The target was the ParE toxin of a type II toxin-antitoxin system (parDE) from Bacteroidota.

Target sequence: MKSYKIKIKDEALVDILNITDWYNERVPNLGLKFQKNTRLQINTLKHNAYSFAIRYKDVRCTLVKKFPFLIHYIIDEDNKVVNVYAIIHTSRNPKIWERKTKK

Starting minibinder: MTPEEQLEILKRKLLPILRKMVARFIKERDRRLGIPNPGGKLSEEDQRRVAEILENRRETITEWYYEYMAD

The two are predicted to dock like this:
């Protein structure tokens, strides 16, 4: 069974921090739940990254459970790495995402 | 390089990204509220606040750094 290393981009970390703060400002500790669910879903990609369809270019998306946010990632098969590029609300325009996935 | 030095480098990389995001949030908030803010620029106080946000988030940044970003 193949396992992938997970890496996240600086911009994806900023996404996580901002969404966390947004939820915590509205409901105590809700942002912490968002972080937990995001980490859990990201970690599943070590084993199930191919289970989610490509949405644009080479980018795949998987949902943060119970939150309206998609994890955007690319599989680097040569290095056995899943690169997480962004965490984005499900209602946002996909064209915005093409600019974030450049090298 | 020590883990603390690597984390400080990460904070330096994140600071300009956070400044841009905070500027966008302030510009959008002011637009919604009808507050005049020509240019949407961050004051010196807001810039210090961004640095404080990074310091206040240190534990979270450290956890994610070691789990997903450090080699």
């Amino acid at each position: 069974m193949k396992s992938y290393k997970i890496k996240i981009k600086d911009e994806a970390l900023v996404d996580i921090l901002n969404i966390t703060d947004w939820y915590n400002e509205r409901v105590p500790n809700l942002g912490l739940k968002f972080q937990k669910n995001t980490r859990l879903q990201i970690n599943t990609l070590k084993h199930n990254a191919y289970s989610f369809a490509i949405r644009y270019k080479d980018v795949r998306c998987t949902l943060v459970k119970k939150f309206p946010f998609l994890i955007h990632y690319i599989i680097d098969e040569d290095n056995k790495v899943v690169n997480v590029y962004a965490i984005i609300h499900t209602s946002r325009n996909p064209k915005i995402w093409e600019r974030k996935t450049k090298k | 390089m020590t883990p603390e030095e690597q984390l400080e480098i990460l904070k330096r990389k994140l600071l300009p990204i956070l400044r841009k995001m905070v500027a966008r949030f302030i510009k959008e908030r002011d637009r919604r509220l009808g507050i005049p803010n020509p240019g949407g620029k961050l004051s010196e106080e807001d810039q210090r606040r961004v640095a404080e946000i990074l310091e206040n988030r240190r534990e979270t940044i450290t956890e994610w750094y070691y789990e997903y970003m450090a080699d």

All structures and binding effects were predicted by computer, not measured.

The first round put glutamine in place of Tyr68, on the binder's second helix, and was predicted to destabilize the complex severely. The tyrosine had rested against target Ile6, Ile8, Arg39 and Ile42, hydrogen-bonded to Asn43, and paired its backbone with that of Ile8. The variant had no reliable binding arrangement, suggesting that a smaller, polar side chain could not cover this largely nonpolar patch. The starting design remained the baseline.

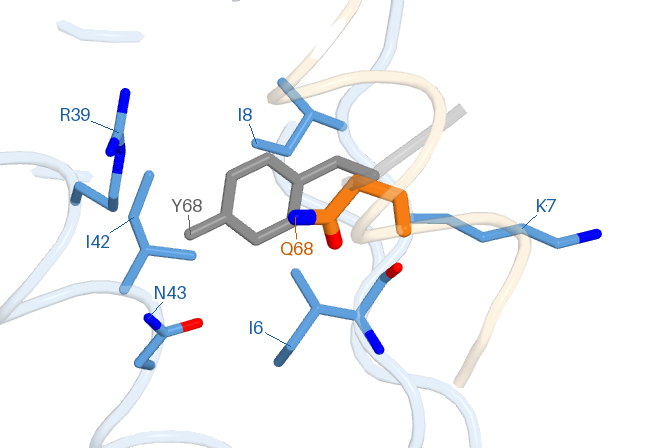
Glutamine in place of Tyr68, with the old side chain gray, the new one orange, and target residues including Ile6, Ile8 and Ile42 blue. Here and below, any dashes link polar atoms that lie close in one sampled model; the text follows the consensus of the predictions, so the two can differ.

Round two combined proline in place of Leu10, leucine in place of Phe25 and isoleucine in place of Arg57, a set predicted to destabilize the complex. Binder Arg57 had lain against target Leu17 and formed a salt bridge with Asp21, while the other two residues had made little or no contact. The variant could not be placed with confidence. Proline may have disrupted the first helix, but no swap was isolated.

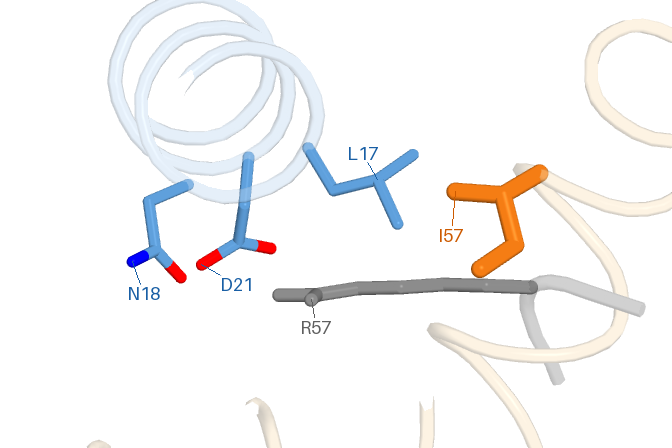
Isoleucine in place of Arg57, near target Leu17, Asn18 and Asp21.

Next came leucine in place of Phe25, tyrosine in place of Arg57 and asparagine in place of Tyr68, predicted to destabilize the complex greatly. No dependable model emerged. As in round one, losing the binder's Tyr68 ring was a plausible cause, though the other swaps may have contributed.

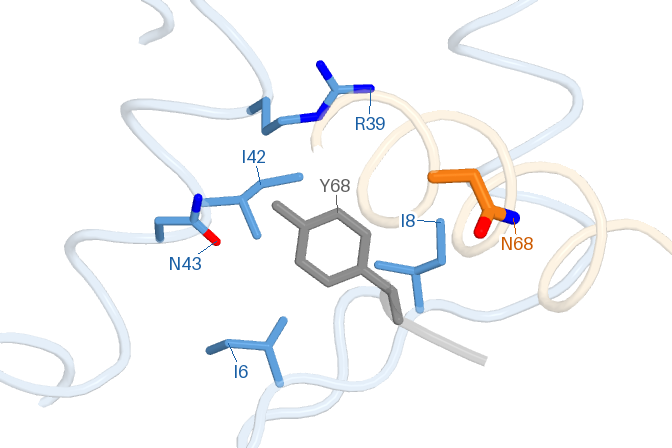
Asparagine in place of Tyr68, overlaid on the earlier pose beside target Ile6, Ile8 and Ile42.

In round four, glutamine in place of Met21, histidine in place of Phe25 and leucine in place of Glu63 were predicted to stabilize the complex. Binder position 21, on the first helix, traded packing against target Val14 for a hydrogen bond to Asn18. Position 63 gave up its salt bridge to target Arg39, and position 25 still had no consistent partner. The pairing of amides may have helped, but the gain belonged to the set, which became the baseline.

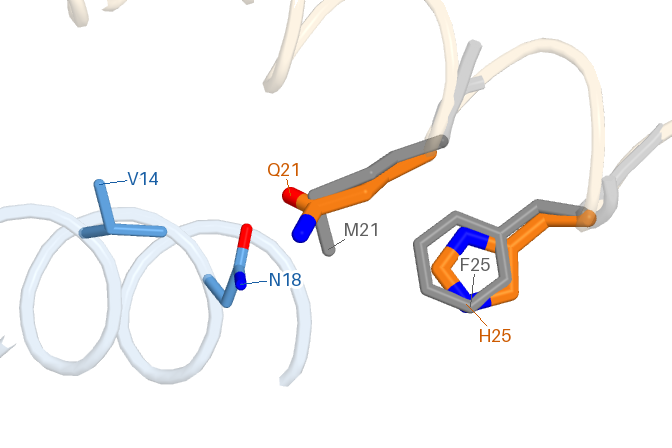
Glutamine in place of Met21 and histidine in place of Phe25 near target Val14 and Asn18, with the old binder overlaid on the new pose.

Valine in place of Gln21, phenylalanine in place of Tyr68 and asparagine in place of Asp71 followed, and were predicted to destabilize the complex. Binder Val21 lay against target Val14 and Leu17, and Phe68 still covered the isoleucine patch, but the hydrogen bonds to target Asn18 and Asn43 disappeared. The binder's last residue exchanged a salt bridge with target Lys7 for contact with Lys5. The lost polar interactions may have outweighed the new packing.

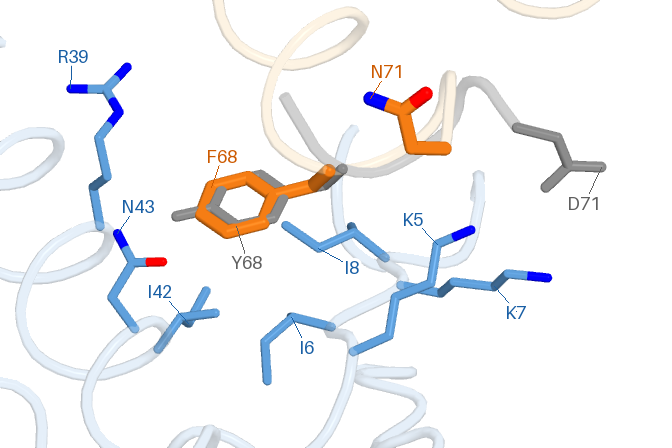
Phenylalanine in place of Tyr68 and asparagine in place of Asp71, near target Lys5, Lys7, Ile8 and Asn43.

Round six tried leucine in place of Gln21 alone, a swap predicted to destabilize the complex. Contact with target Val14 replaced the Asn18 hydrogen bond, and binder Lys13 and Thr60 lost hold of target Asp10 and Leu17, respectively. Like the methionine and valine results, this suggested a preference for a polar side chain here.

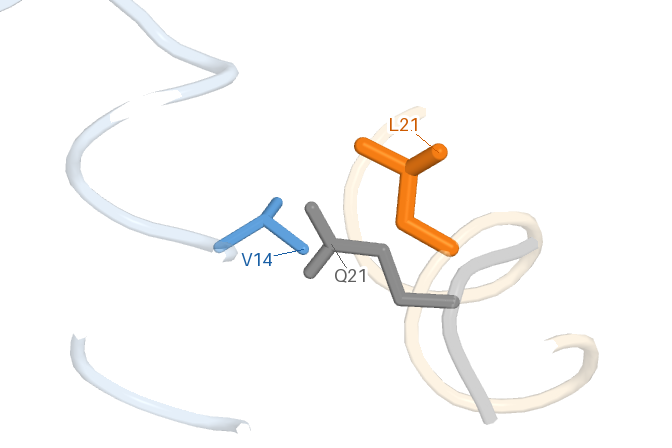
Leucine in place of Gln21 beside target Val14, with the old binder overlaid on the new pose.

With methionine in place of Ile61, predicted stability was essentially unchanged. The isoleucine had touched target Leu13 and Leu17, and methionine kept only Leu17, apparently enough for a similarly nonpolar residue. The baseline retained isoleucine.

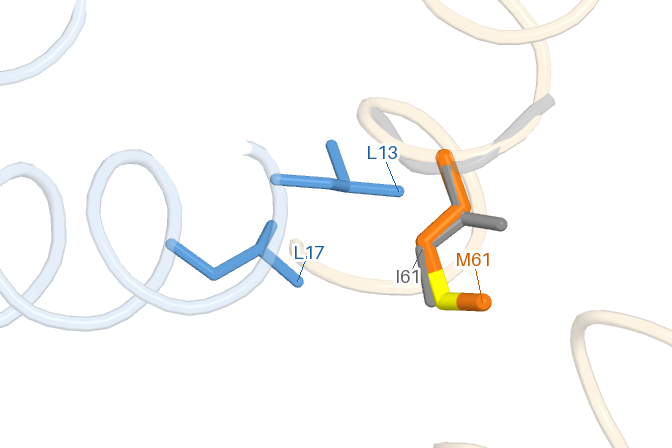
Methionine in place of Ile61, near target Leu13 and Leu17.

Proline in place of Ala70, in the binder's terminal loop, was predicted to destabilize the complex. Either residue only grazed target Lys5 and Lys7, and the first helix even gained contacts with target Val14 and Asp15. The contacts did not explain this result.

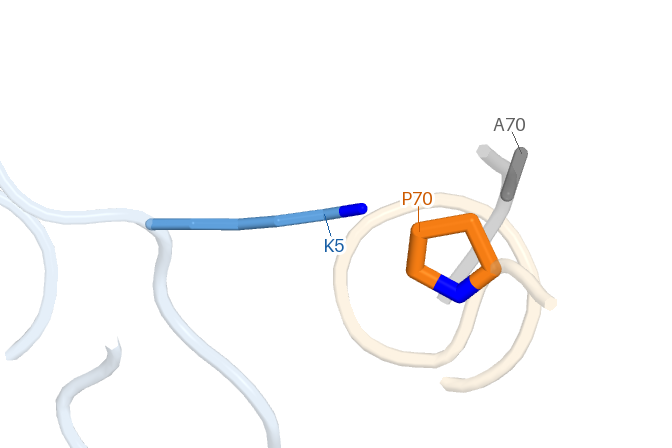
Proline in place of Ala70, near target Lys5.

Round nine paired lysine in place of Glu67 with histidine in place of Tyr68 and was predicted to destabilize the complex sharply. Binder Glu67 had formed a salt bridge with target Arg39, and the variant found no convincing fit. Lysine could have repelled that arginine, while histidine offered the isoleucine patch a smaller, more polar ring.

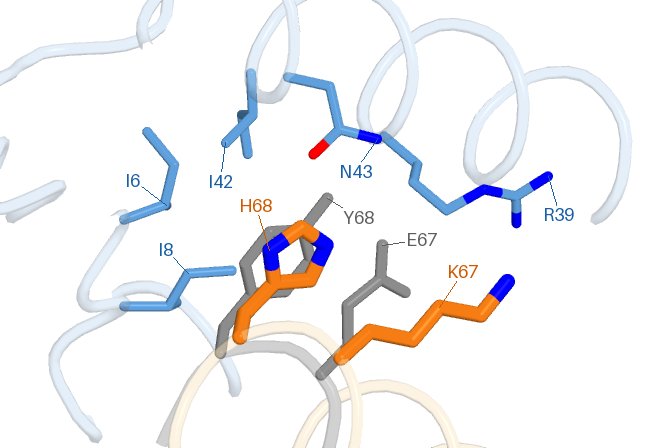
Lysine in place of Glu67 and histidine in place of Tyr68, near target Ile8, Arg39 and Ile42.

The next swap, leucine in place of Trp64, was predicted to destabilize the complex severely. The tryptophan had spanned target Ile8, Leu13, Ile16, Thr38, Arg39 and Ile42 and hydrogen-bonded to Gln35. Without it, the binder's placement was uncertain. Leucine was probably too small for so broad a surface, and its side chain could not donate a hydrogen bond.

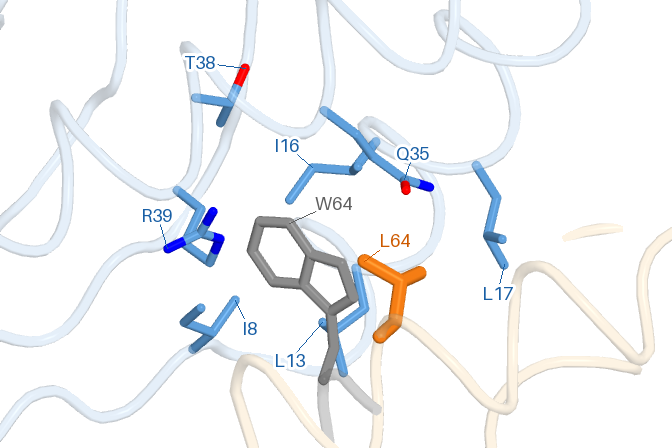
Leucine in place of Trp64, among target Ile8, Leu13, Ile16, Gln35 and Arg39.

Round eleven brought serine in place of Arg57 and asparagine in place of Asp71, together predicted to stabilize the complex greatly. Salt bridges to target Asp21 and Lys7 vanished, though serine still touched target Leu17. Binder Lys13 gained packing against target Asp10, as did binder Leu18 and Gln21 against target Val14. The first helix may have seated better, but neither swap could take sole credit. Both entered the baseline.

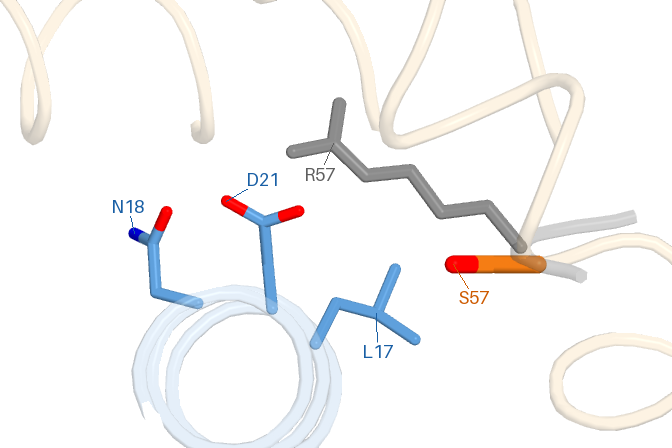
Serine in place of Arg57, near target Leu17, Asn18 and Asp21.

Glutamine in place of Glu67 was predicted to be roughly neutral and was not kept. The salt bridge with target Arg39 gave way to glancing contact with Arg39 and Asn43. The bridge thus seemed dispensable, and its loss alone was unlikely to explain round nine.

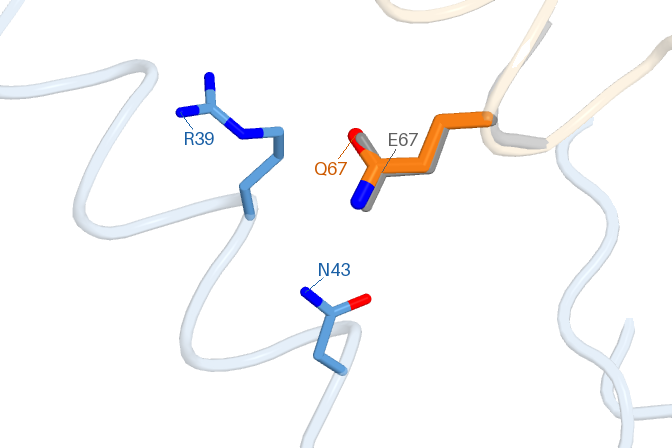
Glutamine in place of Glu67, near target Arg39 and Asn43.

In round thirteen, tryptophan in place of Ser57 was predicted to stabilize the complex strongly. Serine had reached only target Leu17, whereas the broad indole ring also covered Thr20 and Asp21. The binder's first helix lost some packing at target Asp10 and Glu11 but gained it at Leu17 and Asn18, and binder His25 now hydrogen-bonded to that asparagine. Wider coverage and this adjustment probably accounted for the gain, and the swap joined the baseline.

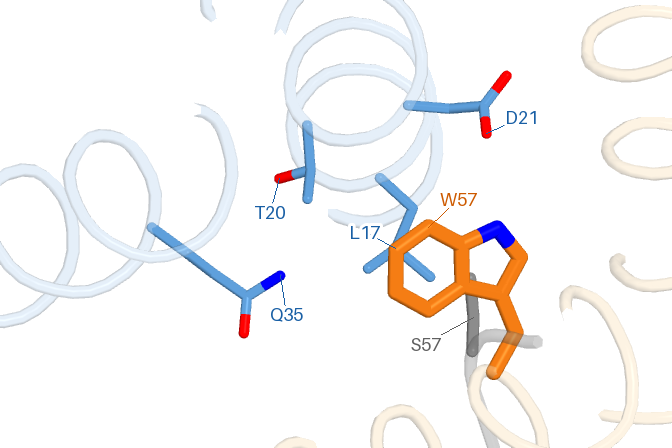
Tryptophan in place of Ser57, near target Leu17, Thr20 and Asp21.

Phenylalanine in place of Leu14 came next and was predicted to destabilize the complex markedly. The leucine had fitted against target Asp10, Leu13 and Val14. The ring missed Leu13, and binder Leu18 lost contact with target Val14, suggesting that extra bulk disturbed the seating of the first helix.

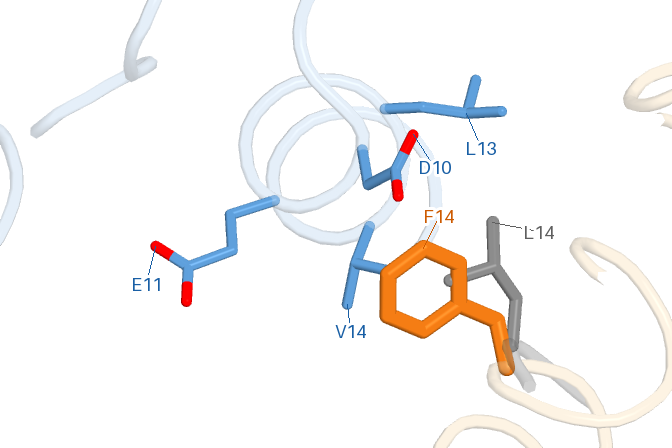
Phenylalanine in place of Leu14, near target Asp10, Leu13 and Val14.

Round fifteen, asparagine in place of Ile53, was predicted to destabilize the complex greatly. Both residues merely brushed target Asp21, so direct contacts explained little. However, the first helix's contacts shifted from target Leu17 and Asn18 toward Asp10, Glu11 and Val14. Ile53 may have helped hold the binder's helices in position.

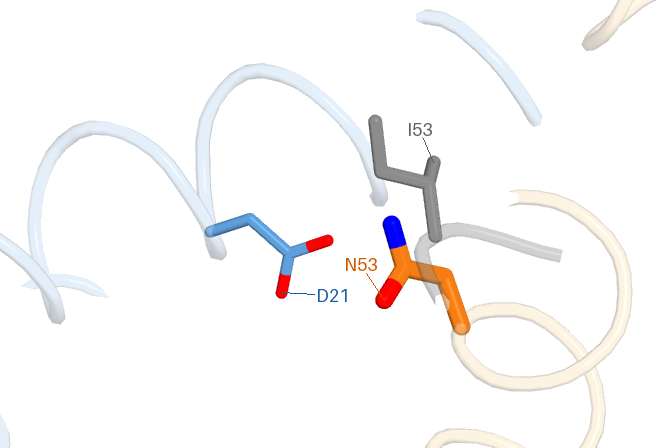
Asparagine in place of Ile53 near target Asp21, with the old binder overlaid on the new pose.

Phenylalanine in place of His25 restored the starting residue and was predicted to destabilize the complex sharply. By then, the histidine hydrogen-bonded to target Asn18 and Asp21 and lay against Trp22. Phenylalanine made no lasting contact, implying that this polar site needed the ring's nitrogens.

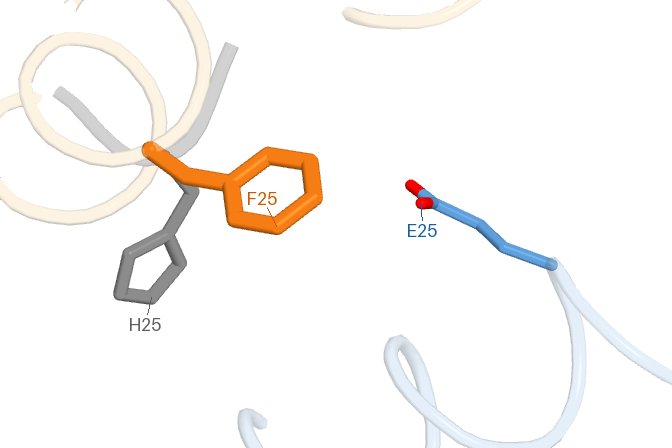
Phenylalanine in place of His25, shown with target Glu25 and the old binder overlaid on the new pose.

Round seventeen put leucine in place of Met69 and was predicted to destabilize the complex severely. The methionine had rested against target Asp10, and the variant had no reliable placement. Branched leucine may have fitted less well than a flexible chain, but that modest contact hardly explained so large an effect.

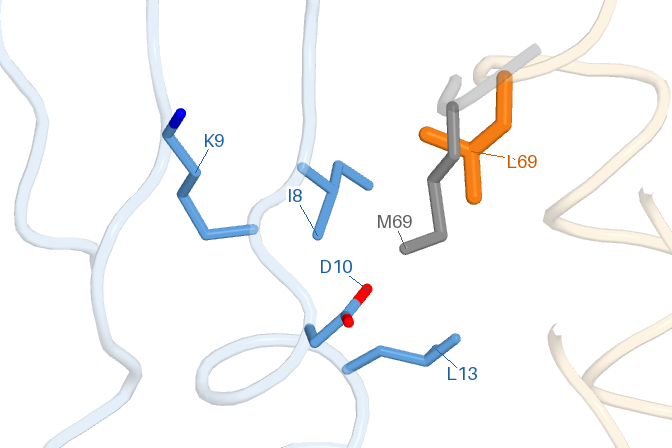
Leucine in place of Met69, near target Ile8, Asp10 and Leu13.

Together, isoleucine in place of Leu10, glutamate in place of Lys13 and phenylalanine in place of Leu14 were predicted to destabilize the complex strongly. Each original residue had met target Asp10, the lysine through a salt bridge, and no trustworthy arrangement remained. Glutamate may have repelled the aspartate, though the phenylalanine had already been costly alone.

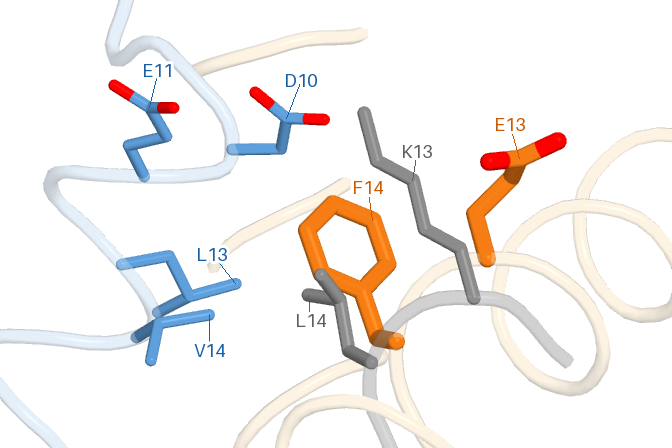
Glutamate in place of Lys13 and phenylalanine in place of Leu14, near target Asp10, Glu11, Leu13 and Val14.

Aspartate in place of Tyr68 was predicted to destabilize the complex greatly. The variant could not be positioned reliably, probably because a short, charged side chain was ill suited to target Ile6, Ile8 and Ile42, even with Arg39 nearby.

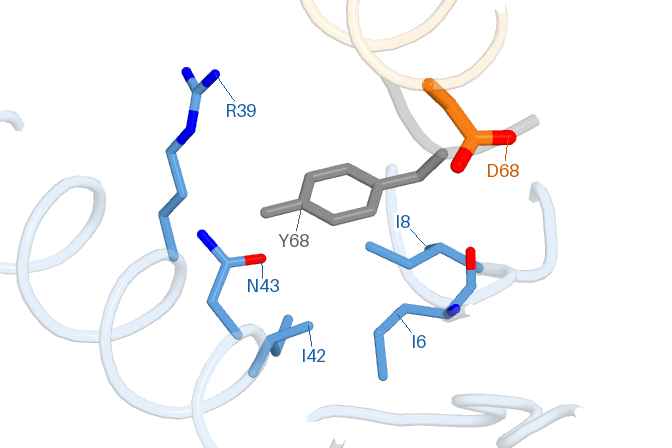
Aspartate in place of Tyr68, overlaid on the earlier pose beside target Ile6, Ile8, Arg39 and Ile42.

The best design came from round thirteen and was predicted to form a far more stable complex than the start. It carried Gln21, His25, Trp57, Leu63 and Asn71.

Final minibinder: MTPEEQLEILKRKLLPILRKQVARHIKERDRRLGIPNPGGKLSEEDQRRVAEILENWRETITLWYYEYMAN

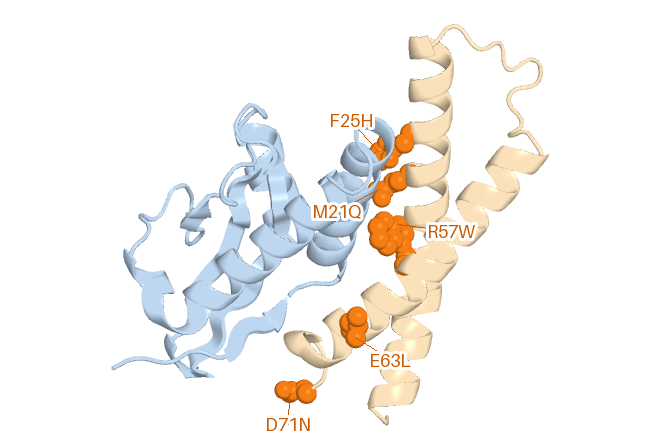
The final complex, with the target pale blue, the binder pale orange and side chains changed from the start as orange spheres.

The predictions favored large aromatic residues along the binder's second helix: Tyr68 over target Ile6, Ile8 and Ile42, Trp64 over target Ile8, Leu13 and Ile16, and Trp57 across target Leu17, Thr20 and Asp21. On the first helix, they favored leucine at position 14, against target Leu13 and Val14, and polar Gln21 and His25 around target Asn18 and Asp21. Binder Ile53, Met69 and Ala70 were best retained despite sparse contacts, whereas methionine at 61 and glutamine at 67 were tolerated, and the starting salt bridges appeared expendable. The predictions argued against smaller polar or charged residues at 68, leucine at 64, phenylalanine at 14, and nonpolar side chains at 21 or 25.